Designing a small binder for a mycobacterial DUF222 protein

One arginine on the target, a DUF222 domain-containing protein from Mycobacteriaceae, forms salt bridges with three acidic side chains of the starting design, an 87-residue minibinder. That picture, like every structure and binding outcome here, is computed rather than measured.

The target sequence: MSSSVLAAEVEVRPYDRLAVLFDELAELTGQRNAIDGRIVEIVAQIEREQLWGATGARSLGALVAWKTGCSPGNAETIAAVARRLDSFPRCAAGLREGRLSLDQLGVIAQRAGEGSDEHYAQLAGLSR

The starting binder: SEEERVARVISEAEEKLKSVEDPGIRAFIIAIIVIGAKKYGEEFIERAEKLIESLESEDDKEAYDEFKEEVDDEGVEELIKAFKSLQ

Here is the predicted structure of the unmutated complex.
């Protein structure tokens, strides 16, 4: 439940109004992060069980874009985080608990491996 | 310069570790320190290792070891953005 319920007749200062709005924004962002964490867990399971090829998808990222309707860049971020999820358990917990975002983990996960950040950034930014 | 911005981010990240208790956020900060240190070479790597050793937290040391093995040295602009998005 949002903590931003206001009494209809209470006059508040602009700073007080911003504080209320920022509280709700933080709550919703935390919820979005937790949902992203569960999505990444599902995608990680699909990868571990090597299930995406049975769908006809050409890659894990293509499957993610298809099933979630997100941009190719977002799909690649999800796939990259999913592939590395077991390597970063504390960050993964932060995402699931809403304290870290998918994009924050994406920065780390997309830099793991071959060392070409610009290549992964270009893929992530194709729809931006 | 890009190197000066990263050095400042690393210094701010080191300072932030003194006040943040959440293990996930601490691990994220440690990853930023590792990526930045790998980008700018041996002096920063030594600085990071001295910092991690001084923390005396097994969770932090494990996070550091995992990131040191798993992440590379690219993505400076994304690193800076990711750190500034911490609440």
């Amino acid at each position: 439940m949002s903590s931003s319920v206001l009494a209809a007749e209470v006059e508040v200062r602009p700073y007080d109004r911003l504080a209320v709005l920022f509280d709700e924004l933080a709550e919703l962002t935390g919820q979005r992060n937790a949902i992203d964490g569960r999505i990444v867990e599902i995608v990680a399971q699909i990868e571990r069980e090597q299930l995406w090829g049975a769908t006809g998808a050409r890659s894990l990222g293509a499957l993610v874009a298809w099933k979630t309707g997100c941009s190719p860049g977002n799909a690649e971020t999800i796939a990259a985080v999913a592939r590395r999820l077991d390597s970063f358990p504390r960050c993964a917990a932060g995402l699931r608990e809403g304290r870290l975002s998918l994009d924050q983990l994406g920065v780390i996960a997309q830099r793991a491996g071959e060392g070409s950040d610009e290549h992964y950034a270009q893929l992530a930014g194709l729809s931006r | 310069s890009e190197e000066e911005r990263v050095a400042r981010v690393i210094s701010e990240a080191e300072e932030k570790l003194k006040s943040v208790e959440d293990p996930g956020i601490r691990a994220f900060i440690i990853a930023i320190i590792v990526i930045g240190a790998k980008k700018y070479g041996e002096e920063f790597i030594e600085r990071a290792e001295k910092l991690i050793e001084s923390l005396e937290s097994e969770d932090d040391k494990e996070a550091y070891d995992e990131f040191k093995e798993e992440v590379d040295d690219e993505g400076v602009e994304e690193l800076i953005k990711a750190f500034k998005s911490l609440q």

The arginine is the target's Arg90, and its partners are Asp59, Glu62 and Glu66 on binder helix 4. On binder helix 2, Phe28 lies against the target's Leu100, Gln104 and Ile108, while helix 5 meets the target's Gln104 and Val107. Each variant below is made from the best design so far, called the template, and compared with it.

The modelled interface after E69D+V71E is plausibly more stable. Both edits lie in a binder loop, where position 69 has no lasting target contact before or after. Val71 rested on the target's Phe88, whereas Glu71 only grazes its Arg111, Gly113 and Glu114. Nearby, binder Glu70 leaves the target's Ser87 and Phe88, and binder Asp72 gains a salt bridge to Arg111. The loop may profit from trading packing for charge pairing, though neither edit can take the credit alone. Both enter the template.

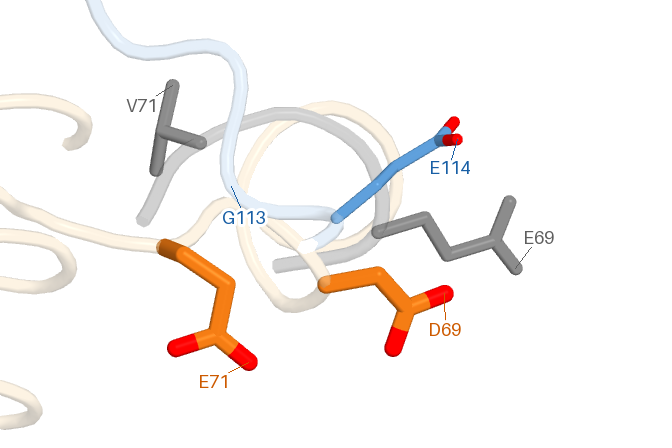
V71E and E69D near the target's Gly113 and Glu114, with the old binder laid onto the new pose, old side chains in gray, new ones in orange and target residues in blue. In every panel, a dashed line is a polar contact in that particular model; the description keeps to bonds found in a majority of the models.

The predicted verdict on A31E+I35L+A82S is sharply reduced binding. In the template, Ala31 and Ile35 on helix 2 touch the target's Ile108 and Arg111 respectively, and Ala82 on helix 5 touches its Val107. The variant has no reliable pose, so its contacts are unknown. Putting a charge and a hydroxyl against hydrophobic side chains is a likely cost. The template stays.

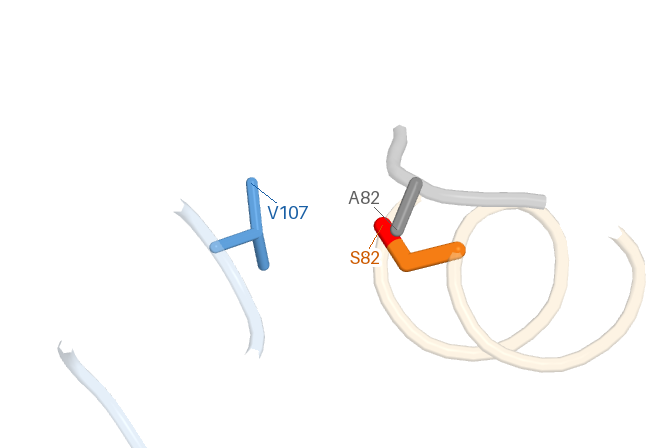
A82S beside the target's Val107.

For G36I, the predicted outcome is a gain of affinity. Neither glycine nor isoleucine at this helix 2 position holds a contact with the target, so the effect looks indirect: replacing a flexible glycine may steady the helix. Elsewhere, binder Glu70 and Leu79 settle against the target's Ala112 and Val107 respectively, and the backbone of binder Gly75 hydrogen bonds to its Arg111. Ile36 is kept.

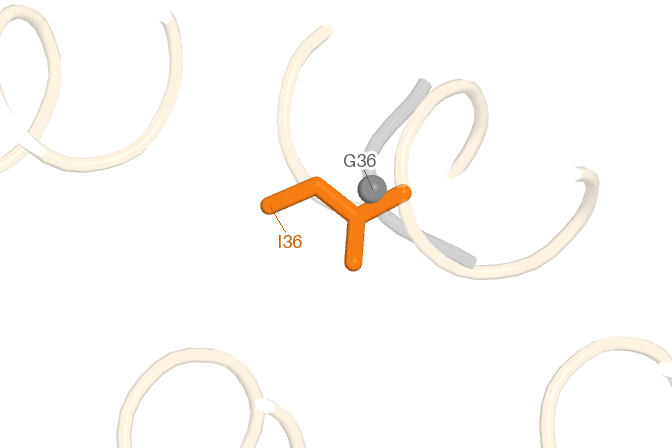
G36I, with no target residue near enough to draw.

I'd call E62I+A82I a heavy loser for predicted binding. Binder Glu62 paired with the target's Arg90, which isoleucine cannot do, and a branched side chain may not fit where little Ala82 met the target's Val107. The variant cannot be placed with confidence, and either edit could be responsible. Both are dropped.

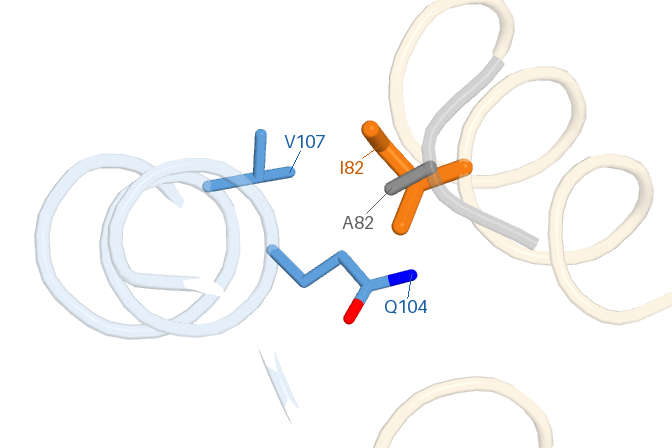
A82I with the target's Gln104 and Val107.

Next comes A31Y+E66A+A82Y, and computed binding worsens greatly. Two binder alanines that sat against the target's Ile108 and Val107 become large rings, while Glu66 gives up the charge that paired with the target's Arg90. No trustworthy pose emerges. Crowding and the missing salt bridge are both reasonable suspects, and the template is unchanged.

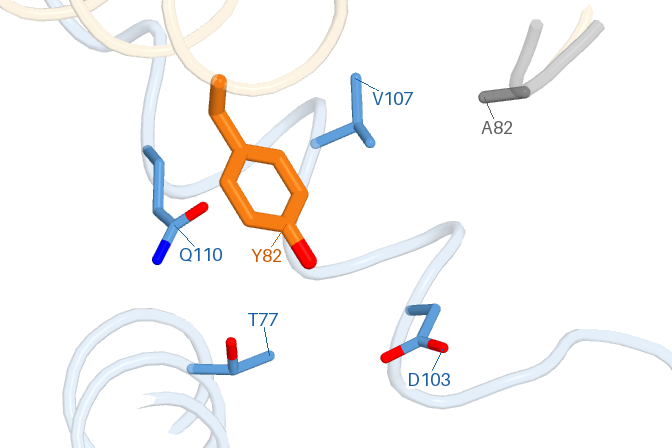
A82Y laid onto the template's pose, among the target's Thr77, Asp103, Val107 and Gln110.

S85R makes predicted binding weaker. Ser85, on binder helix 5, hydrogen bonds to the target's Gln104. Arginine loses that bond and merely brushes Gln104 and its neighbour Asp103, forming no salt bridge despite the opposite charge. A short polar side chain seems to suit the distance better, so serine stays.

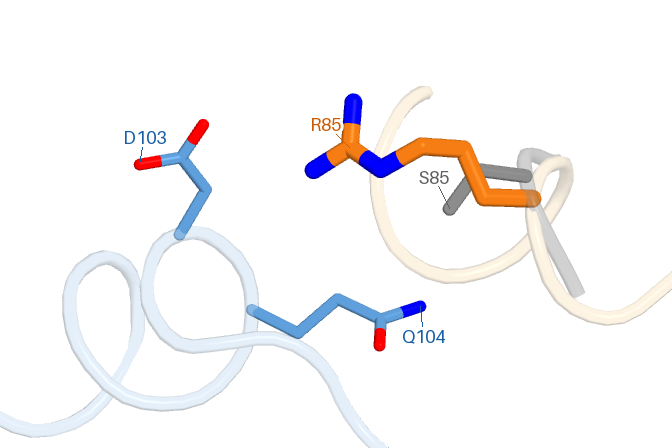
S85R beside the target's Asp103 and Gln104.

After I25V+E70D, the modelled interface is plausibly less stable. Each edit trims one carbon from a side chain. On binder helix 2, Val25 still touches the target's Leu100 but no longer its Arg99. In the binder loop, Asp70 retains a salt bridge to the target's Arg84 but loses the packing against its Ala112. Either loss might matter, and the pair is set aside.

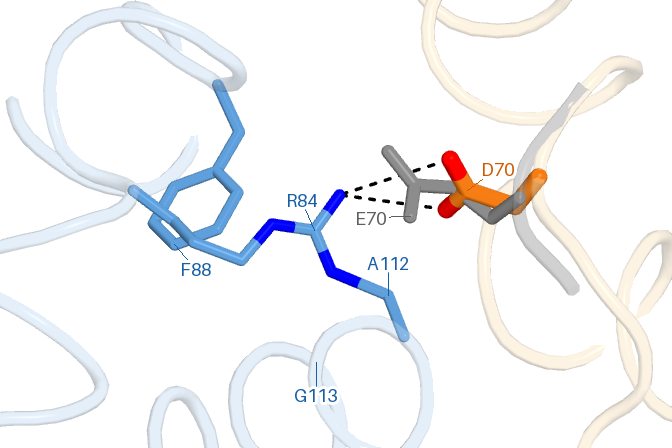
E70D with the target's Arg84, Phe88, Ala112 and Gly113.

The computed verdict on E66W+G75Y is much reduced binding. Tryptophan removes the salt bridge from binder Glu66 to the target's Arg90. Tyrosine replaces the loop glycine whose backbone bonded to the target's Arg111, and it may not tolerate the same backbone shape. With no dependable pose, these explanations remain guesses. Neither edit is kept.

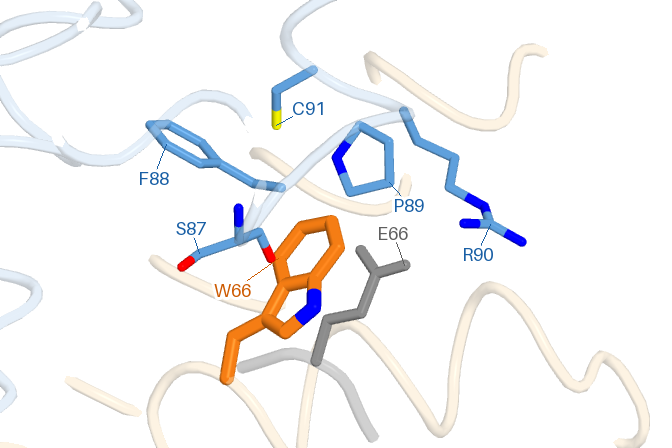
E66W beside the target's stretch from Ser87 to Cys91, including Arg90.

For I25K+L79Y+A82S, the prediction is a large loss of affinity. Binder Ile25 lay against the target's Arg99 and Leu100, where lysine would bring one positive charge near another. On binder helix 5, Leu79 and Ala82 both touched the target's Val107, and they become bulkier and more polar respectively. The variant finds no convincing pose, perhaps because two areas of packing are disturbed at once. The template stands.

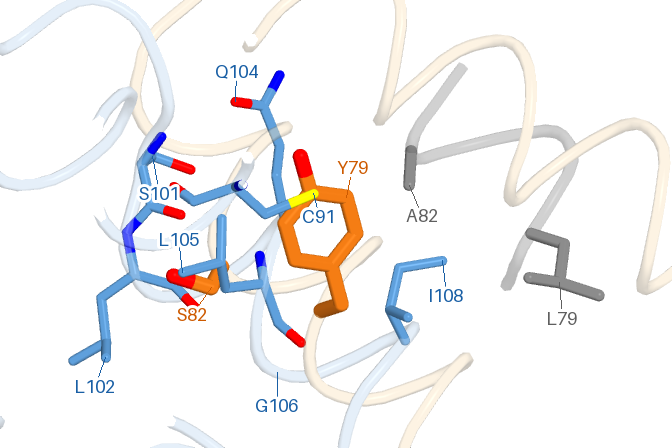
L79Y and A82S laid onto the template's pose, with target residues including Leu102, Gln104, Leu105 and Ile108.

I'd call F28N+E74Q a loser by a wide margin in predicted binding. Small, polar asparagine is unlikely to cover the target's Leu100, Gln104 and Ile108 as the ring of binder Phe28 did. Glutamine also removes the charge with which Glu74, in the binder loop, paired with the target's Arg111. The new pose is too uncertain to read, and both edits are discarded.

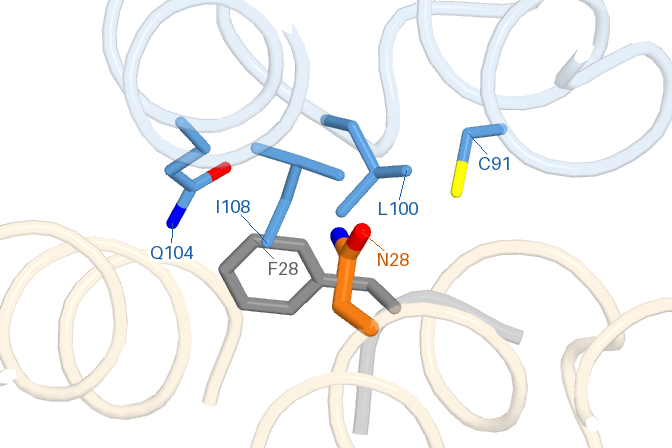
F28N laid onto the template's pose, with the target's Cys91, Leu100, Gln104 and Ile108.

Next comes I25V+L51F+E70D, and computed binding improves greatly. Binder Val25 again keeps only the target's Leu100. This time binder Asp70 forms salt bridges to both Arg84 and Arg111 of the target and rests against the latter, while binder Asp73 reaches the target's Ala112. Some other contacts with Arg111 disappear, including the bond from binder Gly75.

The other two edits fared worse on this same template without L51F, so L51F makes the difference in this combination. Yet position 51, on binder helix 3, has no steady contact with the target as either residue. The larger ring may adjust the binder's own packing and so change how the loop is presented. All three edits join the template.

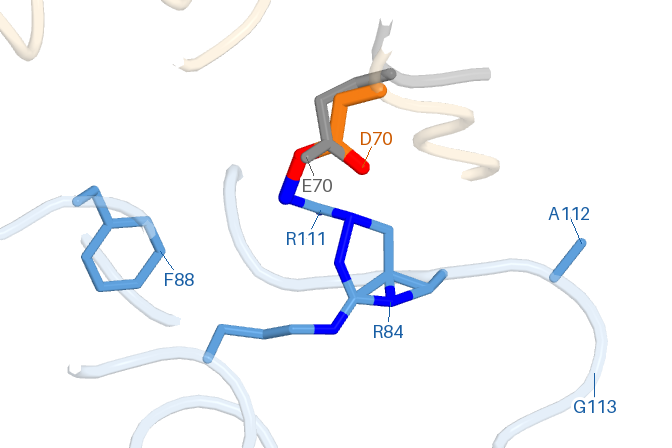
E70D among the target's Arg84, Phe88, Arg111, Ala112 and Gly113.

V25I makes expected binding weaker. Restoring the binder's isoleucine recovers the contact with the target's Arg99 and retains the one with its Leu100, so the contacts do not explain the result. It does caution against blaming valine for the earlier setback with I25V+E70D. Val25 stays.

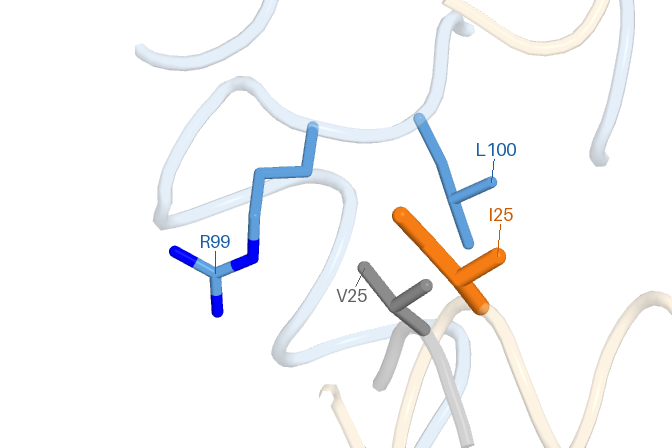
V25I with the target's Arg99 and Leu100.

The interface after D22P+F28Y+L79K is predicted to be far less stable. Proline removes the salt bridge from Asp22, in a binder loop, to the target's Arg99. Tyrosine adds a hydroxyl to the ring facing the target's Leu100 and Ile108, and lysine puts a charge where binder Leu79 met the target's Val107. No reliable pose is available to help divide the blame, and none of the edits is adopted.

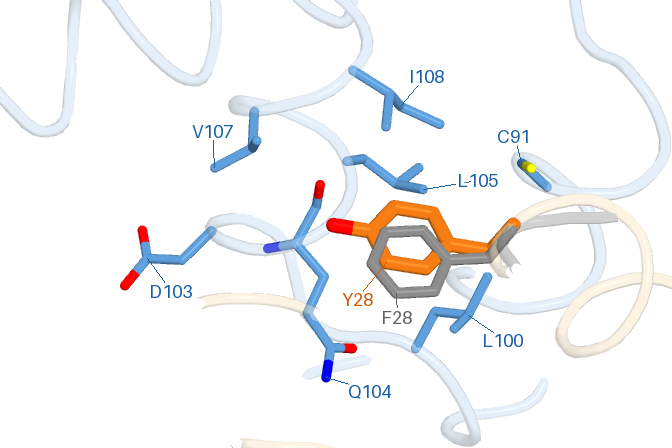
F28Y laid onto the template's pose, with target residues including Leu100, Gln104, Val107 and Ile108.

The predicted verdict on I45E is improved binding. This position on binder helix 3 makes no lasting target contact before or after, but the contacts around the target's Arg111 rearrange. Binder Glu78 gains a salt bridge to it as Asp70 loses one, Asp72 leans against it, and the Gly75 backbone bond returns. Binder Asp73 leaves the target's Ala112. Extra negative charge may suit this arginine-rich site, or the helices may settle differently. Glu45 is carried forward.

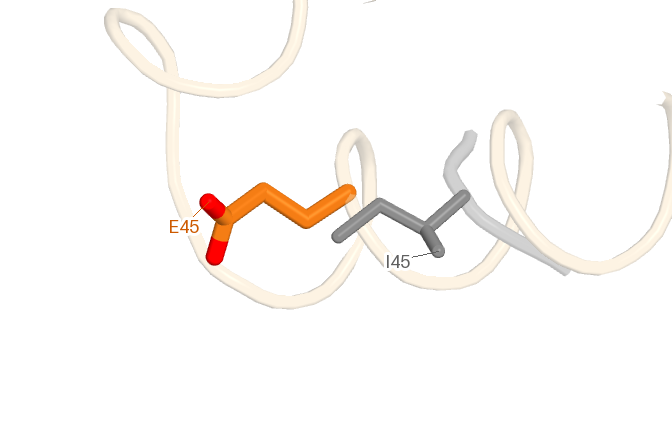
I45E, with no target residue close enough to appear.

For L79E, the predicted outcome is a steep loss of affinity. Binder Leu79 lay against the target's Val107 and Arg111. Glutamate still touches Val107 and even forms a salt bridge with Arg111, but that arginine loses its bonds to binder Gly75 and Glu78. One salt bridge thus replaces another, probably at the price of holding a charge against a hydrophobic surface. Leucine stays.

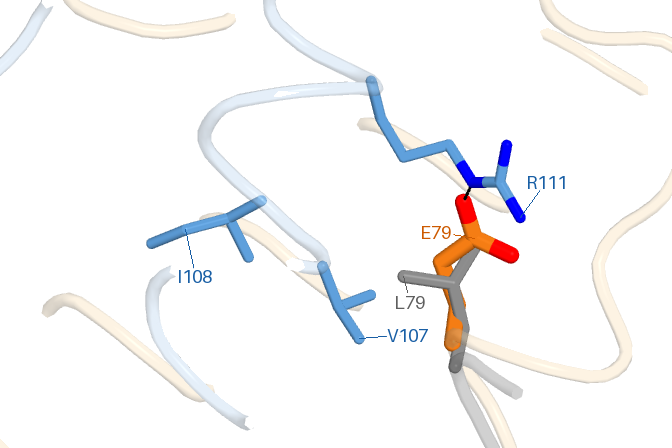
L79E beside the target's Val107, Ile108 and Arg111.

I'd call F28Y+E74Y a loser for predicted binding. Binder Tyr28 keeps phenylalanine's contacts and adds a hydrogen bond to the backbone of the target's Gln104. Binder Glu74 only skimmed the target's Arg111, whereas Tyr74 bonds to its Arg84 and touches its Ile108. However, the pose shifts, and binder Gly75, Glu78 and Leu79 all lose contacts with Arg111. Those losses seem to outweigh the gains, and the template is retained.

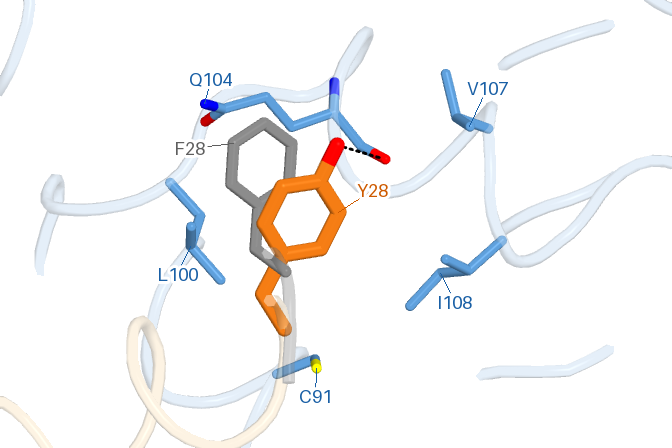
F28Y with the target's Cys91, Leu100, Gln104, Val107 and Ile108.

The best design overall carries I25V+G36I+I45E+L51F+E69D+E70D+V71E. It is predicted to bind far better than the starting binder, and its interface is modelled with confidence.

Its sequence: SEEERVARVISEAEEKLKSVEDPGVRAFIIAIIVIIAKKYGEEFEERAEKFIESLESEDDKEAYDEFKDDEDDEGVEELIKAFKSLQ

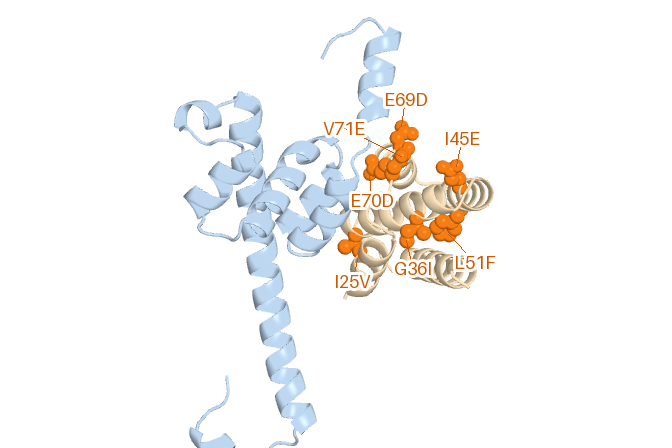
The whole final complex, with the target in pale blue, the binder in pale orange and side chains that differ from the start as orange spheres.

The predictions favor a binder that covers the target's Leu100, Val107 and Ile108 with well-fitted hydrophobic side chains: valine at binder position 25, phenylalanine at 28, isoleucines at 32 and 35, leucine at 79 and small alanines at 31 and 82. Around that patch, they favor acids facing the target's arginines. Binder Asp22 meets Arg99; Asp59, Glu62 and Glu66 meet Arg90; Asp70 meets Arg84; and Asp72 and Glu78 meet Arg111, helped by the Gly75 backbone. A short serine at binder position 85 suits the target's Gln104. Positions that do not touch the target matter too, as the binder's Ile36, Glu45 and, in combination, Phe51 show.

The clearest things to avoid, on these predictions, are a charge in place of binder Leu79 and a long arginine in place of Ser85. Enlarging the two alanines or making them polar, replacing Phe28 and removing acids from around the target's Arg90 also look risky, though those edits appear only in combinations. A new hydrogen bond or salt bridge is best judged together with the contacts it displaces.